# A Seminar Walk Along a Nanobody Interface

Our target is the urease accessory protein UreD from Xanthomonadales.

Target sequence: MIESDAAEARSAHAAGAPGPPPWHASLQLRLGRDGQSCTRLVHNHHRGPLRVQRVLYPEGPDLAHVLLLHPPGGIAGGDQKVAAGACLEWLPQEAILFDGADASQHMQIDLDATATLFGWDIVQLGRIAAGEQWLRGRWRQRLLLRRDGRERWREVADLTATDRLRDSPLGLGGHPVMATAWAAAPSMPAQQAELVEALRERATQFALPCGISWLPAPTELLLIRALGPSGELVRALLEGLWDALRPTLIGRDAHRPRIWDT

Starting nanobody: QVQLQESGGGLVQAGGSLRLSCAASGSTGGFIFMGWYRQAPGKQREFVAISIGLIMALAGSVKGRFTISRDNAKNTVYLQMNSLEPEDTAVYYCNVNAGAKDYWGQGTQVTVSA

A model of the two together, with the target as the first chain:
């Protein structure tokens, strides 16, 4: 079991600015196993609107699905600790950046030596279904992944709405939706080549730009990046990869939570 | 088909700096991952740095010393290597992922003498 410290929210934005007022949120989660090999949410603390909606065990006691309420825009932070033998699937819905939004996201995930993670982050630039484009604003992201106290992966992103990276082939290629997914498990180094090939084959069924790579020791991380025209299509791709990945990661077939259908 | 042009390796004394570059060209509509790996003699290839569209990522072992950057107009990614140590001696490979395939450069030797 790994304990987490509270993440401190960033300072509030200047008073009187046009548009929605800034908000701050933080979320602290610990997942551990009891003596019966049951994965449980053993610590759940939030500040502001980013919070756990519920914890579900649709596939038995070894795996918890943590469902989140995620507000649009603002500053969000989170610390997740995953204890020995526990498995976290972090599968939030799309974060939609409204036009004019300034958003910052911070996540730290601490894995014990034998813990398993699969997670994703889907960001949609603008309320696309409403015909909105994201023409003003800034999006910043930091993610820190540690295993057994050692840093394994760090992401930093900083995008202004006018940045030419949005149209660049090295950036978003004109796509308004981007996603990154991560998988890490003790079993993966031995199986990574076969797994990457299987995931690449599965990804061809979705007709979206998608890259899948294994980052070898000491990082030991499966990395997935997808781009697309809508959050729905990108999420469908990630769900398809999740279906293919879970038997290898945790020995289970994927089972869509019913709440995704509501 | 993707073609990669690497440059910038060489011999440098400990504490010194080098800048590697990798220019990618090809027929398709984008590069999903573009970055750097290295392989020291007798060791497995390891991740160093990667550009993932908007996201820049570095291996923990080079944090604070290496920086990845890019020039979008030239489809080029750079690895700035500062405070080099003898342990950084390796062949550095550019890697580009353009969907279902990885493409690898020929590699460039970096040698850091004590």
């Amino acid at each position: 079991m790994i304990e987490s410290d509270a993440a401190e929210a960033r300072s509030a934005h200047a008073a009187g600015a046009p548009g929605p007022p800034p908000w701050h949120a933080s979320l602290q989660l610990r997942l551990g196993r009891d003596g019966q090999s049951c994965t449980r949410l053993v610590h759940n603390h939030h500040r502001g609107p980013l919070r756990v909606q519920r914890v579900l065990y649709p596939e038995g006691p070894d795996l918890a699905h943590v469902l989140l309420l995620h507000p649009p825009g603002g500053i969000a932070g989170g610390d997740q600790k995953v204890a020995a033998g526990a498995c976290l699937e972090w599968l939030p819905q799309e974060a939609i950046l409204f036009d004019g939004a300034d958003a910052s996201q911070h996540m730290q995930i601490d894995l014990d030596a034998t813990a398993t993670l699969f997670g994703w982050d889907i960001v949609q630039l603008g309320r696309i279904a409403a015909g909105e484009q994201w023409l003003r604003g800034r999006w910043r992201q930091r993610l820190l992944l540690r295993r057994d106290g050692r840093e394994r992966w760090r992401e930093v992103a900083d995008l202004t709405a006018t940045d030419r990276l949005r149209d660049s082939p090295l950036g978003l290629g004109g796509h308004p939706v981007m996603a990154t997914a991560w998988a890490a498990a003790p079993s993966m180094p031995a199986q990574q080549a076969e797994l990457v090939e299987a995931l690449r084959e599965r990804a061809t069924q979705f007709a979206l730009p998608c890259g899948i790579s294994w980052l070898p020791a000491p990082t030991e991380l499966l990395l997935i990046r997808a781009l697309g025209p809508s959050g729905e299509l990108v999420r469908a791709l990630l769900e398809g990869l999740w279906d293919a990945l879970r038997p290898t990661l945790i020995g289970r077939d994927a089972h869509r939570p019913r709440i995704w259908d509501t | 088909q993707v073609q990669l042009q690497e440059s910038g390796g060489g011999l440098v004394q400990a504490g010194g700096s080098l800048r590697l570059s990798c220019a990618a060209s090809g027929s398709t509509g984008g590069f999903i991952f573009m970055g750097w790996y290295r392989q020291a003699p007798g060791k497995q290839r390891e991740f160093v740095a990667i550009s993932i569209g908007l996201i820049m990522a570095l291996a923990g072992s080079v944090k604070g010393r290496f920086t990845i950057s890019r020039d979008n107009a030239k489809n080029t990614v750079y690895l700035q290597m500062n405070s080099l140590e003898p342990e950084d001696t390796a062949v550095y490979y550019c890697n580009v992922n353009a969907g279902a395939k990885d493409y690898w450069g020929q590699g460039t030797q970096v040698t850091v003498s004590a």

Everything you hear today is computed, not measured: a model predicts the interfaces, and its scoring of them supplies every change in binding. Residues are numbered sequentially along each chain shown.

## 1. F31->N with F33->Q

We begin in CDR1 with a paired swap, F31->N and F33->Q. The F31->N, F33->Q variant binds the target worse, probably, so neither swap is kept.

In the starting design, the binder's F33 lies against a broad patch of the target: G211, I212, S213, L223, I224 and R225. Q33 keeps only G211 from that patch as a packing partner, though its side chain hydrogen-bonds to S213 and to the backbone of G211. F31 gives up L170 and a backbone pairing with P169; N31 turns to P209, L227 and the backbone of R225. My inference is that the new polar contacts don't repay the lost aromatic surface, but the pair can't tell us which swap costs more.

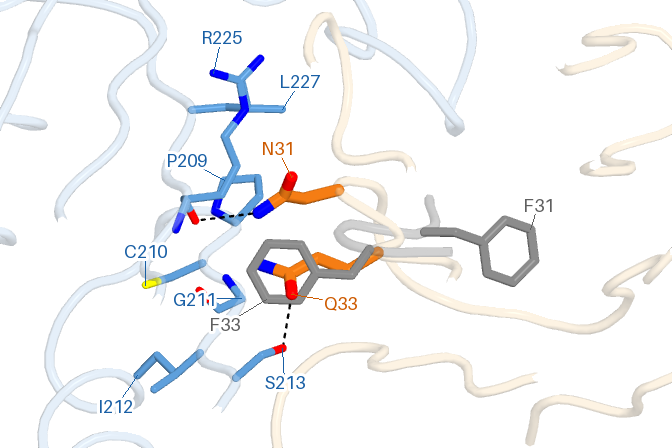
F31->N and F33->Q in close-up, old side chains gray, new ones orange and target residues blue, including P209, G211, S213 and R225. Only one of the repeated predictions is pictured each time, with dashes for its possible hydrogen bonds; a bond that most other predictions lack is treated as absent in the text.

## 2. D102->Y

Now to CDR3, where trial 2 makes the swap D102->Y. It is likely, relative to the running best, detrimental to binding the target. We stay with D102.

The binder's D102 forms a salt bridge with the target's R200. Y102 still lies against R200, and its side chain gains a hydrogen bond to the backbone of I212, but the negative charge is gone. Losing that charge pairing is the probable reason for the setback.

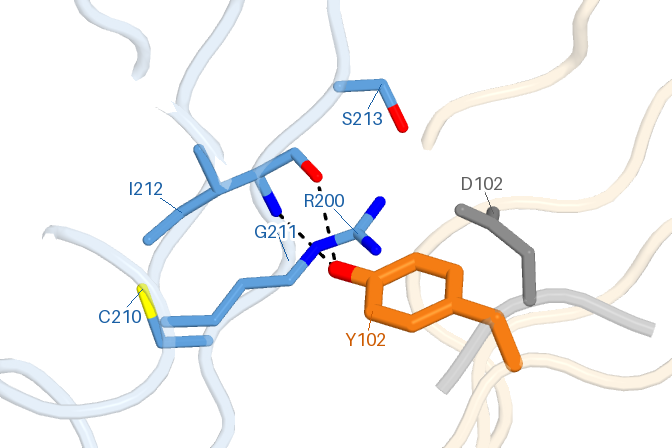
D102->Y in close-up, with target residues R200, G211, I212 and S213 drawn.

## 3. A57->R

In CDR2, a small residue becomes a long, charged one: A57->R. The log entry for this variant would read: binder likely much looser than the running best. The swap is dropped.

The binder's A57 sits against the target's W153. The model can't settle on a placement for R57, so there are no reliable new contacts to discuss. A cautious reading is that a side chain this large doesn't fit comfortably where alanine did.

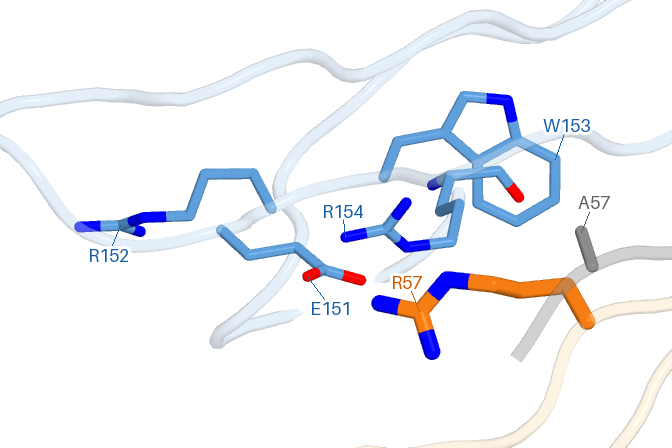
A57->R in close-up, with target residues E151, R152, W153 and R154 drawn.

## 4. G30->S with G99->N

Trial 4 pairs G30->S in CDR1 with G99->N in CDR3. Together they likely make the binder, relative to the running best, neither tighter nor looser. The running best keeps both glycines.

G30 only grazes the target's P169, and S30 adds equally light touches to G173 and L227. G99 brushes C210 and G211; N99 keeps just the first. Elsewhere, L54 reaches A157 while I52 loses a backbone hydrogen bond to R225. Small changes at the edge of the contact fit a flat result, although two swaps together could also hide opposing effects.

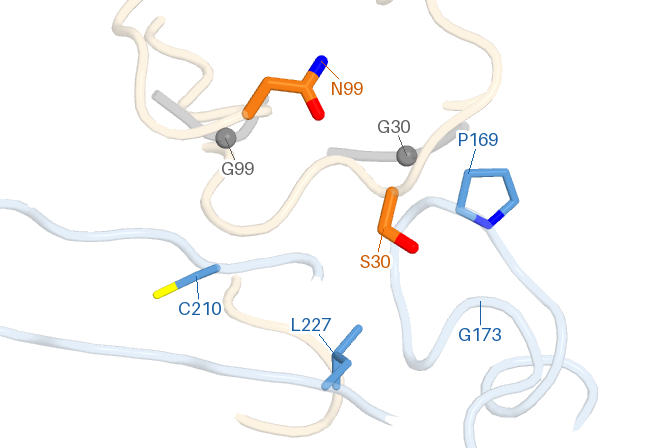
G30->S and G99->N in close-up, with target residues P169, G173, C210 and L227 drawn.

## 5. G53->N

Next comes G53->N, in CDR2. Introducing it into the binder is predicted to keep its affinity for the target about where it was. G53 stays in the running best.

The binder's G53 lightly touches the target's L170, G171 and R225. N53 does more: it lies on G171, and its side chain hydrogen-bonds to R225 and to the backbone of G171. Perhaps those bonds only offset the cost of fitting a larger side chain; the contacts alone don't explain why they bring no gain.

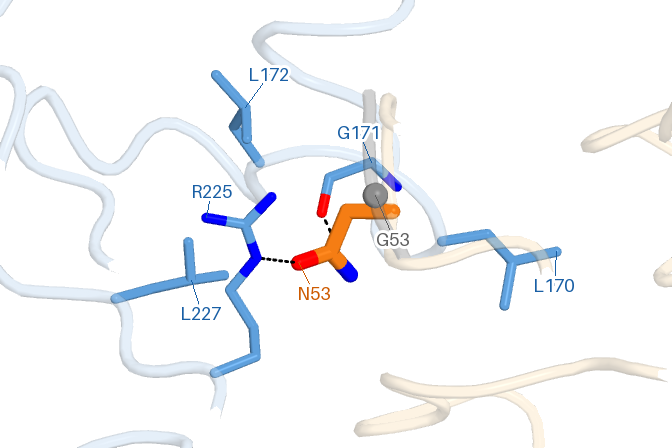
G53->N in close-up, with target residues L170, G171, L172 and R225 drawn.

## 6. I50->L

Still in CDR2, we try one greasy residue for another, I50->L. If I50->L goes ahead, the running best will be outperformed as a binder of the target, the model predicts. L50 is carried forward.

That isn't obvious from residue 50 itself. I50 rests on the target's W153, while L50 makes only light contact with W153, L215 and L223. F31 and I52 lose backbone hydrogen bonds to P169 and R225. In exchange, the side chain of the binder's N97 bonds to S213 and to the backbone of I212. Those new polar contacts may help, but the trade doesn't clearly account for the gain.

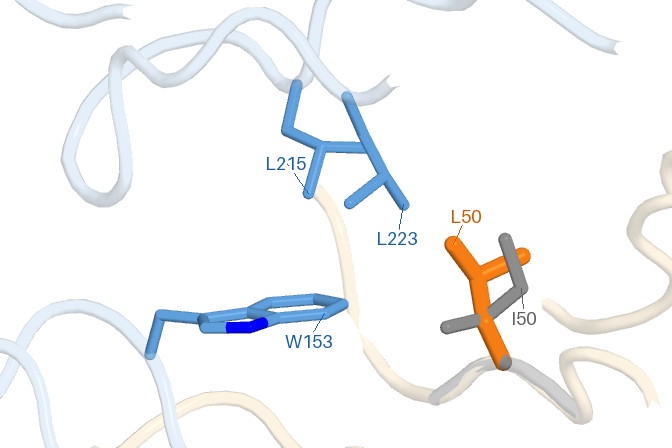
I50->L in close-up, with target residues W153, L215 and L223 drawn.

## 7. F33->N

With L50 in place, we return to CDR1 for F33->N alone. The F33->N variant binds the target worse, probably, and F33 remains.

The phenylalanine covers the target's G211, I212, S213, L223, I224 and R225. N33 holds on to G211 and hydrogen-bonds to S213, while N97 loses its own bond to that serine. As an inference, a short polar side chain can't replace the broad nonpolar contact of the aromatic ring.

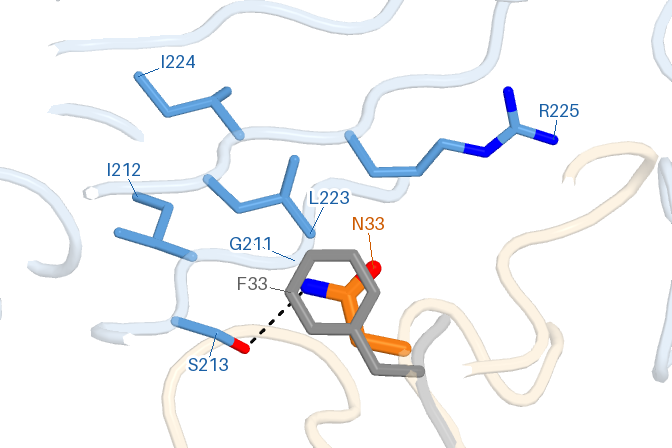
F33->N in close-up, with target residues G211, I212, S213, L223, I224 and R225 drawn.

## 8. L50->F

Back at position 50, the swap is L50->F. It is likely, relative to the running best, neutral for binding the target. We continue with L50.

F50 lies more firmly against the target's L215 and L223 than leucine does. The backbone bonds from F31 to P169 and from I52 to R225 return, but both N97 hydrogen bonds disappear. Gains and losses plausibly balance, and both side chains are nonpolar, which suits these neighbors.

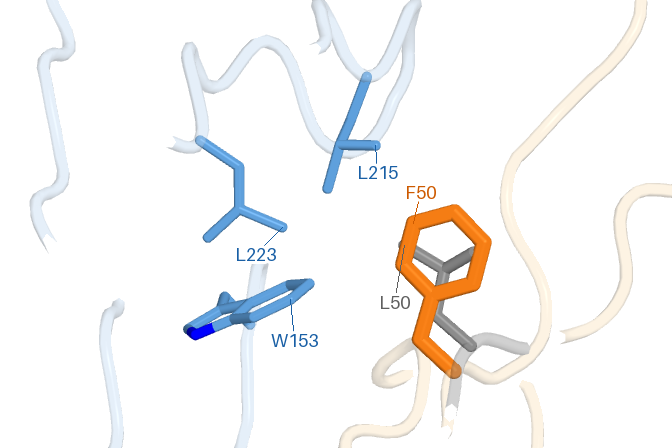
L50->F in close-up, with target residues W153, L215 and L223 drawn.

## 9. G53->A

Trial 9 adds a single methyl group in CDR2: G53->A. Logged outcome: binder likely looser than the running best. G53 stays.

A53 settles onto the target's G171, and I52 regains its backbone bond to R225. On paper that looks favorable, so the contacts don't explain the loss. One possibility is that even a small side chain is awkward here, and that alanine, unlike asparagine, has no polar group to compensate.

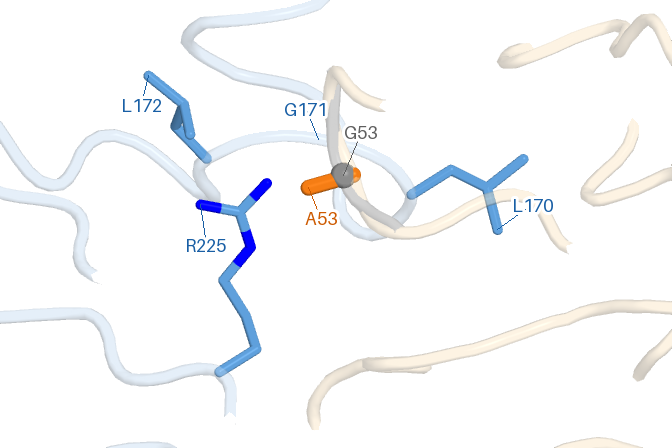
G53->A in close-up, with target residues L170, G171, L172 and R225 drawn.

## 10. L54->G

The neighboring swap, L54->G, removes a side chain altogether. It likely makes the binder, relative to the running best, a tighter binder. G54 joins L50 in the running best.

This one should make us pause. The binder's L54 sits among the target's W139, L159, L165, L172 and M178, a thoroughly greasy setting, and G54 has only faint contacts nearby. Backbone hydrogen bonds do return, from F31 to P169 and from I52 to R225. They may contribute, but the listed contacts don't really explain why losing so much packing helps.

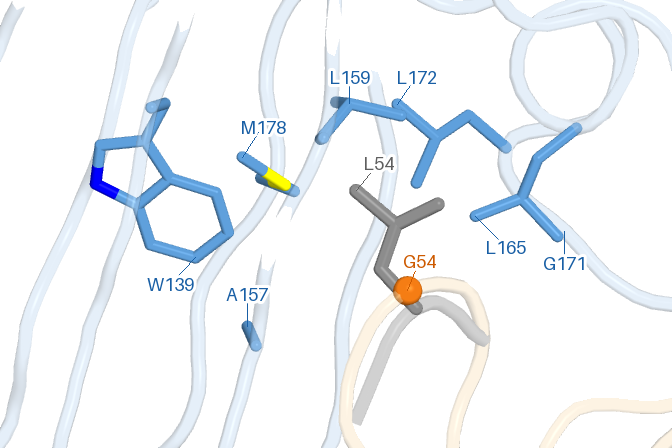
L54->G in close-up, with target residues W139, L159, L165, L172 and M178 drawn.

## 11. F33->N, on the new background

We repeat F33->N, now with G54 present. Introducing it into the binder is predicted to lower its affinity for the target by a large margin. F33 is retained.

F33 again spans the target's G211, I212, S213, L223 and R225. N33 keeps only a hydrogen bond to S213, and I55 picking up R225 doesn't rescue the design. The likely reason is the same, lost aromatic surface, and the predicted penalty is heavier here.

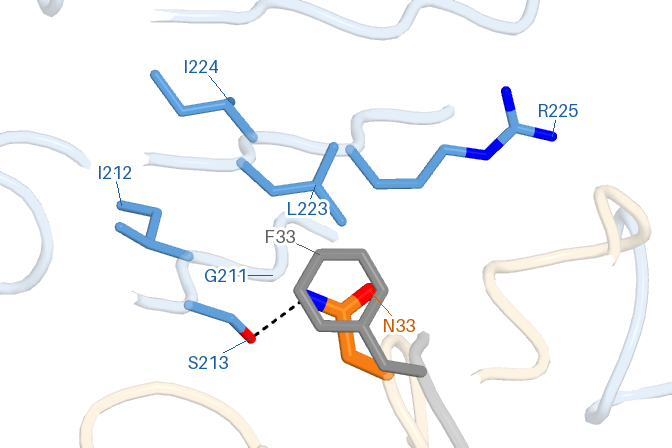
F33->N on the updated design in close-up, with target residues G211, I212, S213, L223 and R225 drawn.

## 12. G53->A, on the new background

G53->A also gets a second hearing beside G54. If it goes ahead, the running best will be the better binder of the target, by prediction. G53 survives again.

A53 lies on the target's G171 and makes a backbone hydrogen bond to R225, while F31 loses its packing against P169. The visible gains again fail to explain the result, though an awkward fit for the added methyl remains possible.

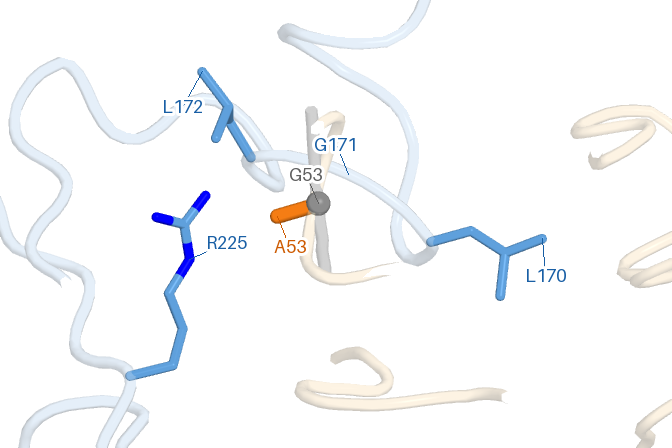
G53->A on the updated design in close-up, with target residues L170, G171, L172 and R225 drawn.

## 13. L58->D with A98->T

This trial joins L58->D in CDR2 to A98->T in CDR3. The L58->D, A98->T variant binds the target better, probably. Both swaps go into the running best.

The binder's L58 merely grazes the target's R154. D58 forms a salt bridge with it, plus a backbone pairing. Nearby, framework residues E46 and F47 gain contacts with A217 and P216. Opposite charges meeting at R154 are a sensible explanation. Residue 98 has no steady target contact before or after, but the swaps aren't tested apart, so threonine's share is unknown.

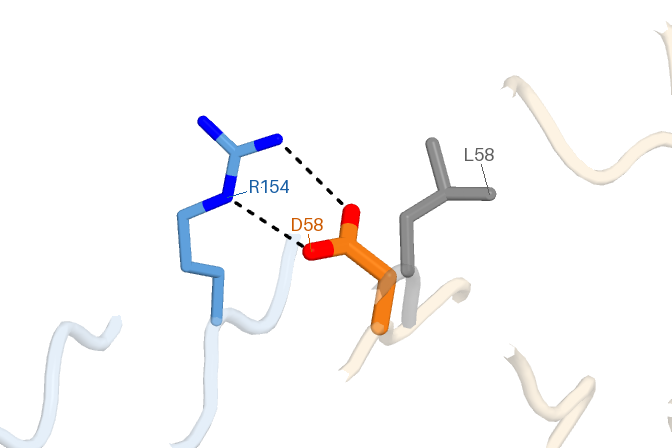
L58->D in close-up, with target residue R154 drawn.

## 14. G99->L

In CDR3, we now try G99->L. It is likely, relative to the running best, detrimental to binding the target. G99 stays.

The glycine brushes the target's R200, C210 and G211. L99 makes fuller contact with R200, A203, T204 and C210, yet more contact doesn't mean a better prediction. A greasy side chain against charged R200 may be a poor match.

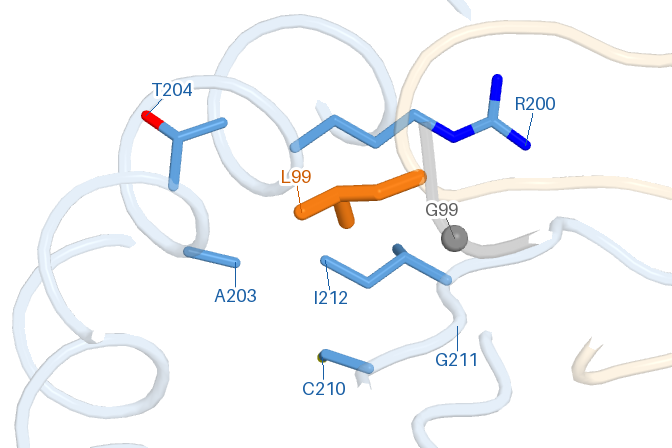
G99->L in close-up, with target residues R200, A203, T204 and C210 drawn.

## 15. A59->L with N97->E

Trial 15 combines A59->L in CDR2 with N97->E in CDR3. Logged outcome: binder likely far looser than the running best. Neither swap is adopted.

E97 gains a salt bridge with the target's R200 and a side-chain hydrogen bond to the backbone of I212. L59 stays against P218, as A59 does. Meanwhile, E46 and F47 lose their contacts with A217 and P216. That loss may matter, but we can't assign blame to either swap.

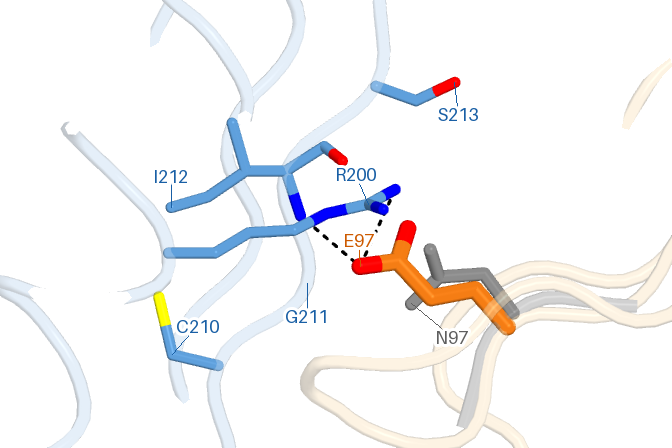
N97->E in close-up, with target residues R200, G211, I212 and S213 drawn.

## 16. L50->I

Position 50 comes round once more, with L50->I. It likely makes the binder, relative to the running best, neither tighter nor looser. L50 is left in place.

I50 recovers the packing against the target's W153 that leucine largely lacks. Both are nonpolar and similar in size, which fits the flat prediction on this background.

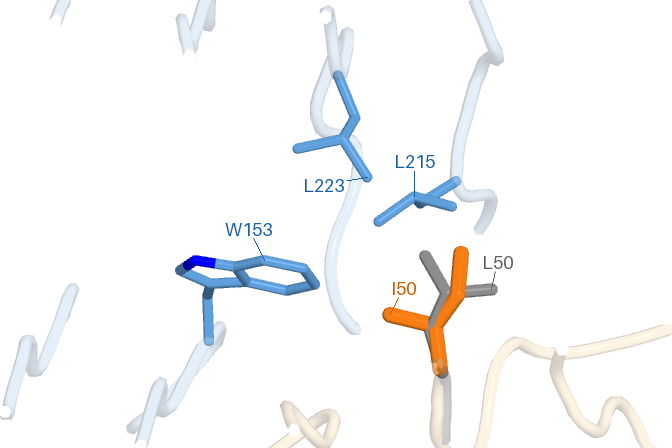
L50->I in close-up, with target residues W153, L215 and L223 drawn.

## The design we end with

The overall best is the design from trial 13, carrying I50->L, L54->G, L58->D and A98->T. It is predicted to bind far better than the starting nanobody.

Final nanobody: QVQLQESGGGLVQAGGSLRLSCAASGSTGGFIFMGWYRQAPGKQREFVALSIGGIMADAGSVKGRFTISRDNAKNTVYLQMNSLEPEDTAVYYCNVNTGAKDYWGQGTQVTVSA

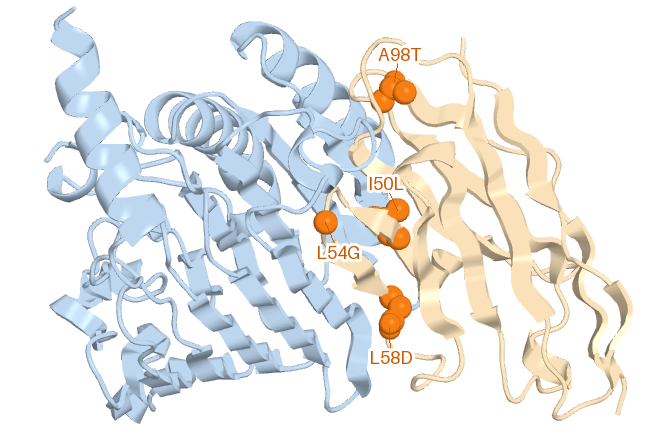
The whole final complex, target pale blue and binder pale orange, with side chains that differ from the start shown as orange spheres.

## What this target wants from a binder

The predictions favor a large aromatic at binder position 33, filling the nonpolar surface around the target's I212 and L223; asparagine fails there twice. They favor acids opposite the target's arginines: D102 facing R200, and D58 facing R154, though D58 is tested only alongside T98. An extra acid at 97 earns no support, but its trial also changes A59.

Position 50 wants a nonpolar side chain, with leucine, isoleucine and phenylalanine close to interchangeable on the later backgrounds. Around it, keep things small: alanine at 57 rather than arginine, and glycine at 54 rather than leucine. At 53, glycine is favored over alanine, while asparagine is tolerated. At 99, avoid leucine; asparagine looks acceptable, though only in company with S30.

The broader lesson is to match charge and keep the key aromatic, but not to chase contact for its own sake. Several swaps here touch more of the target and are still predicted to bind no better, or worse.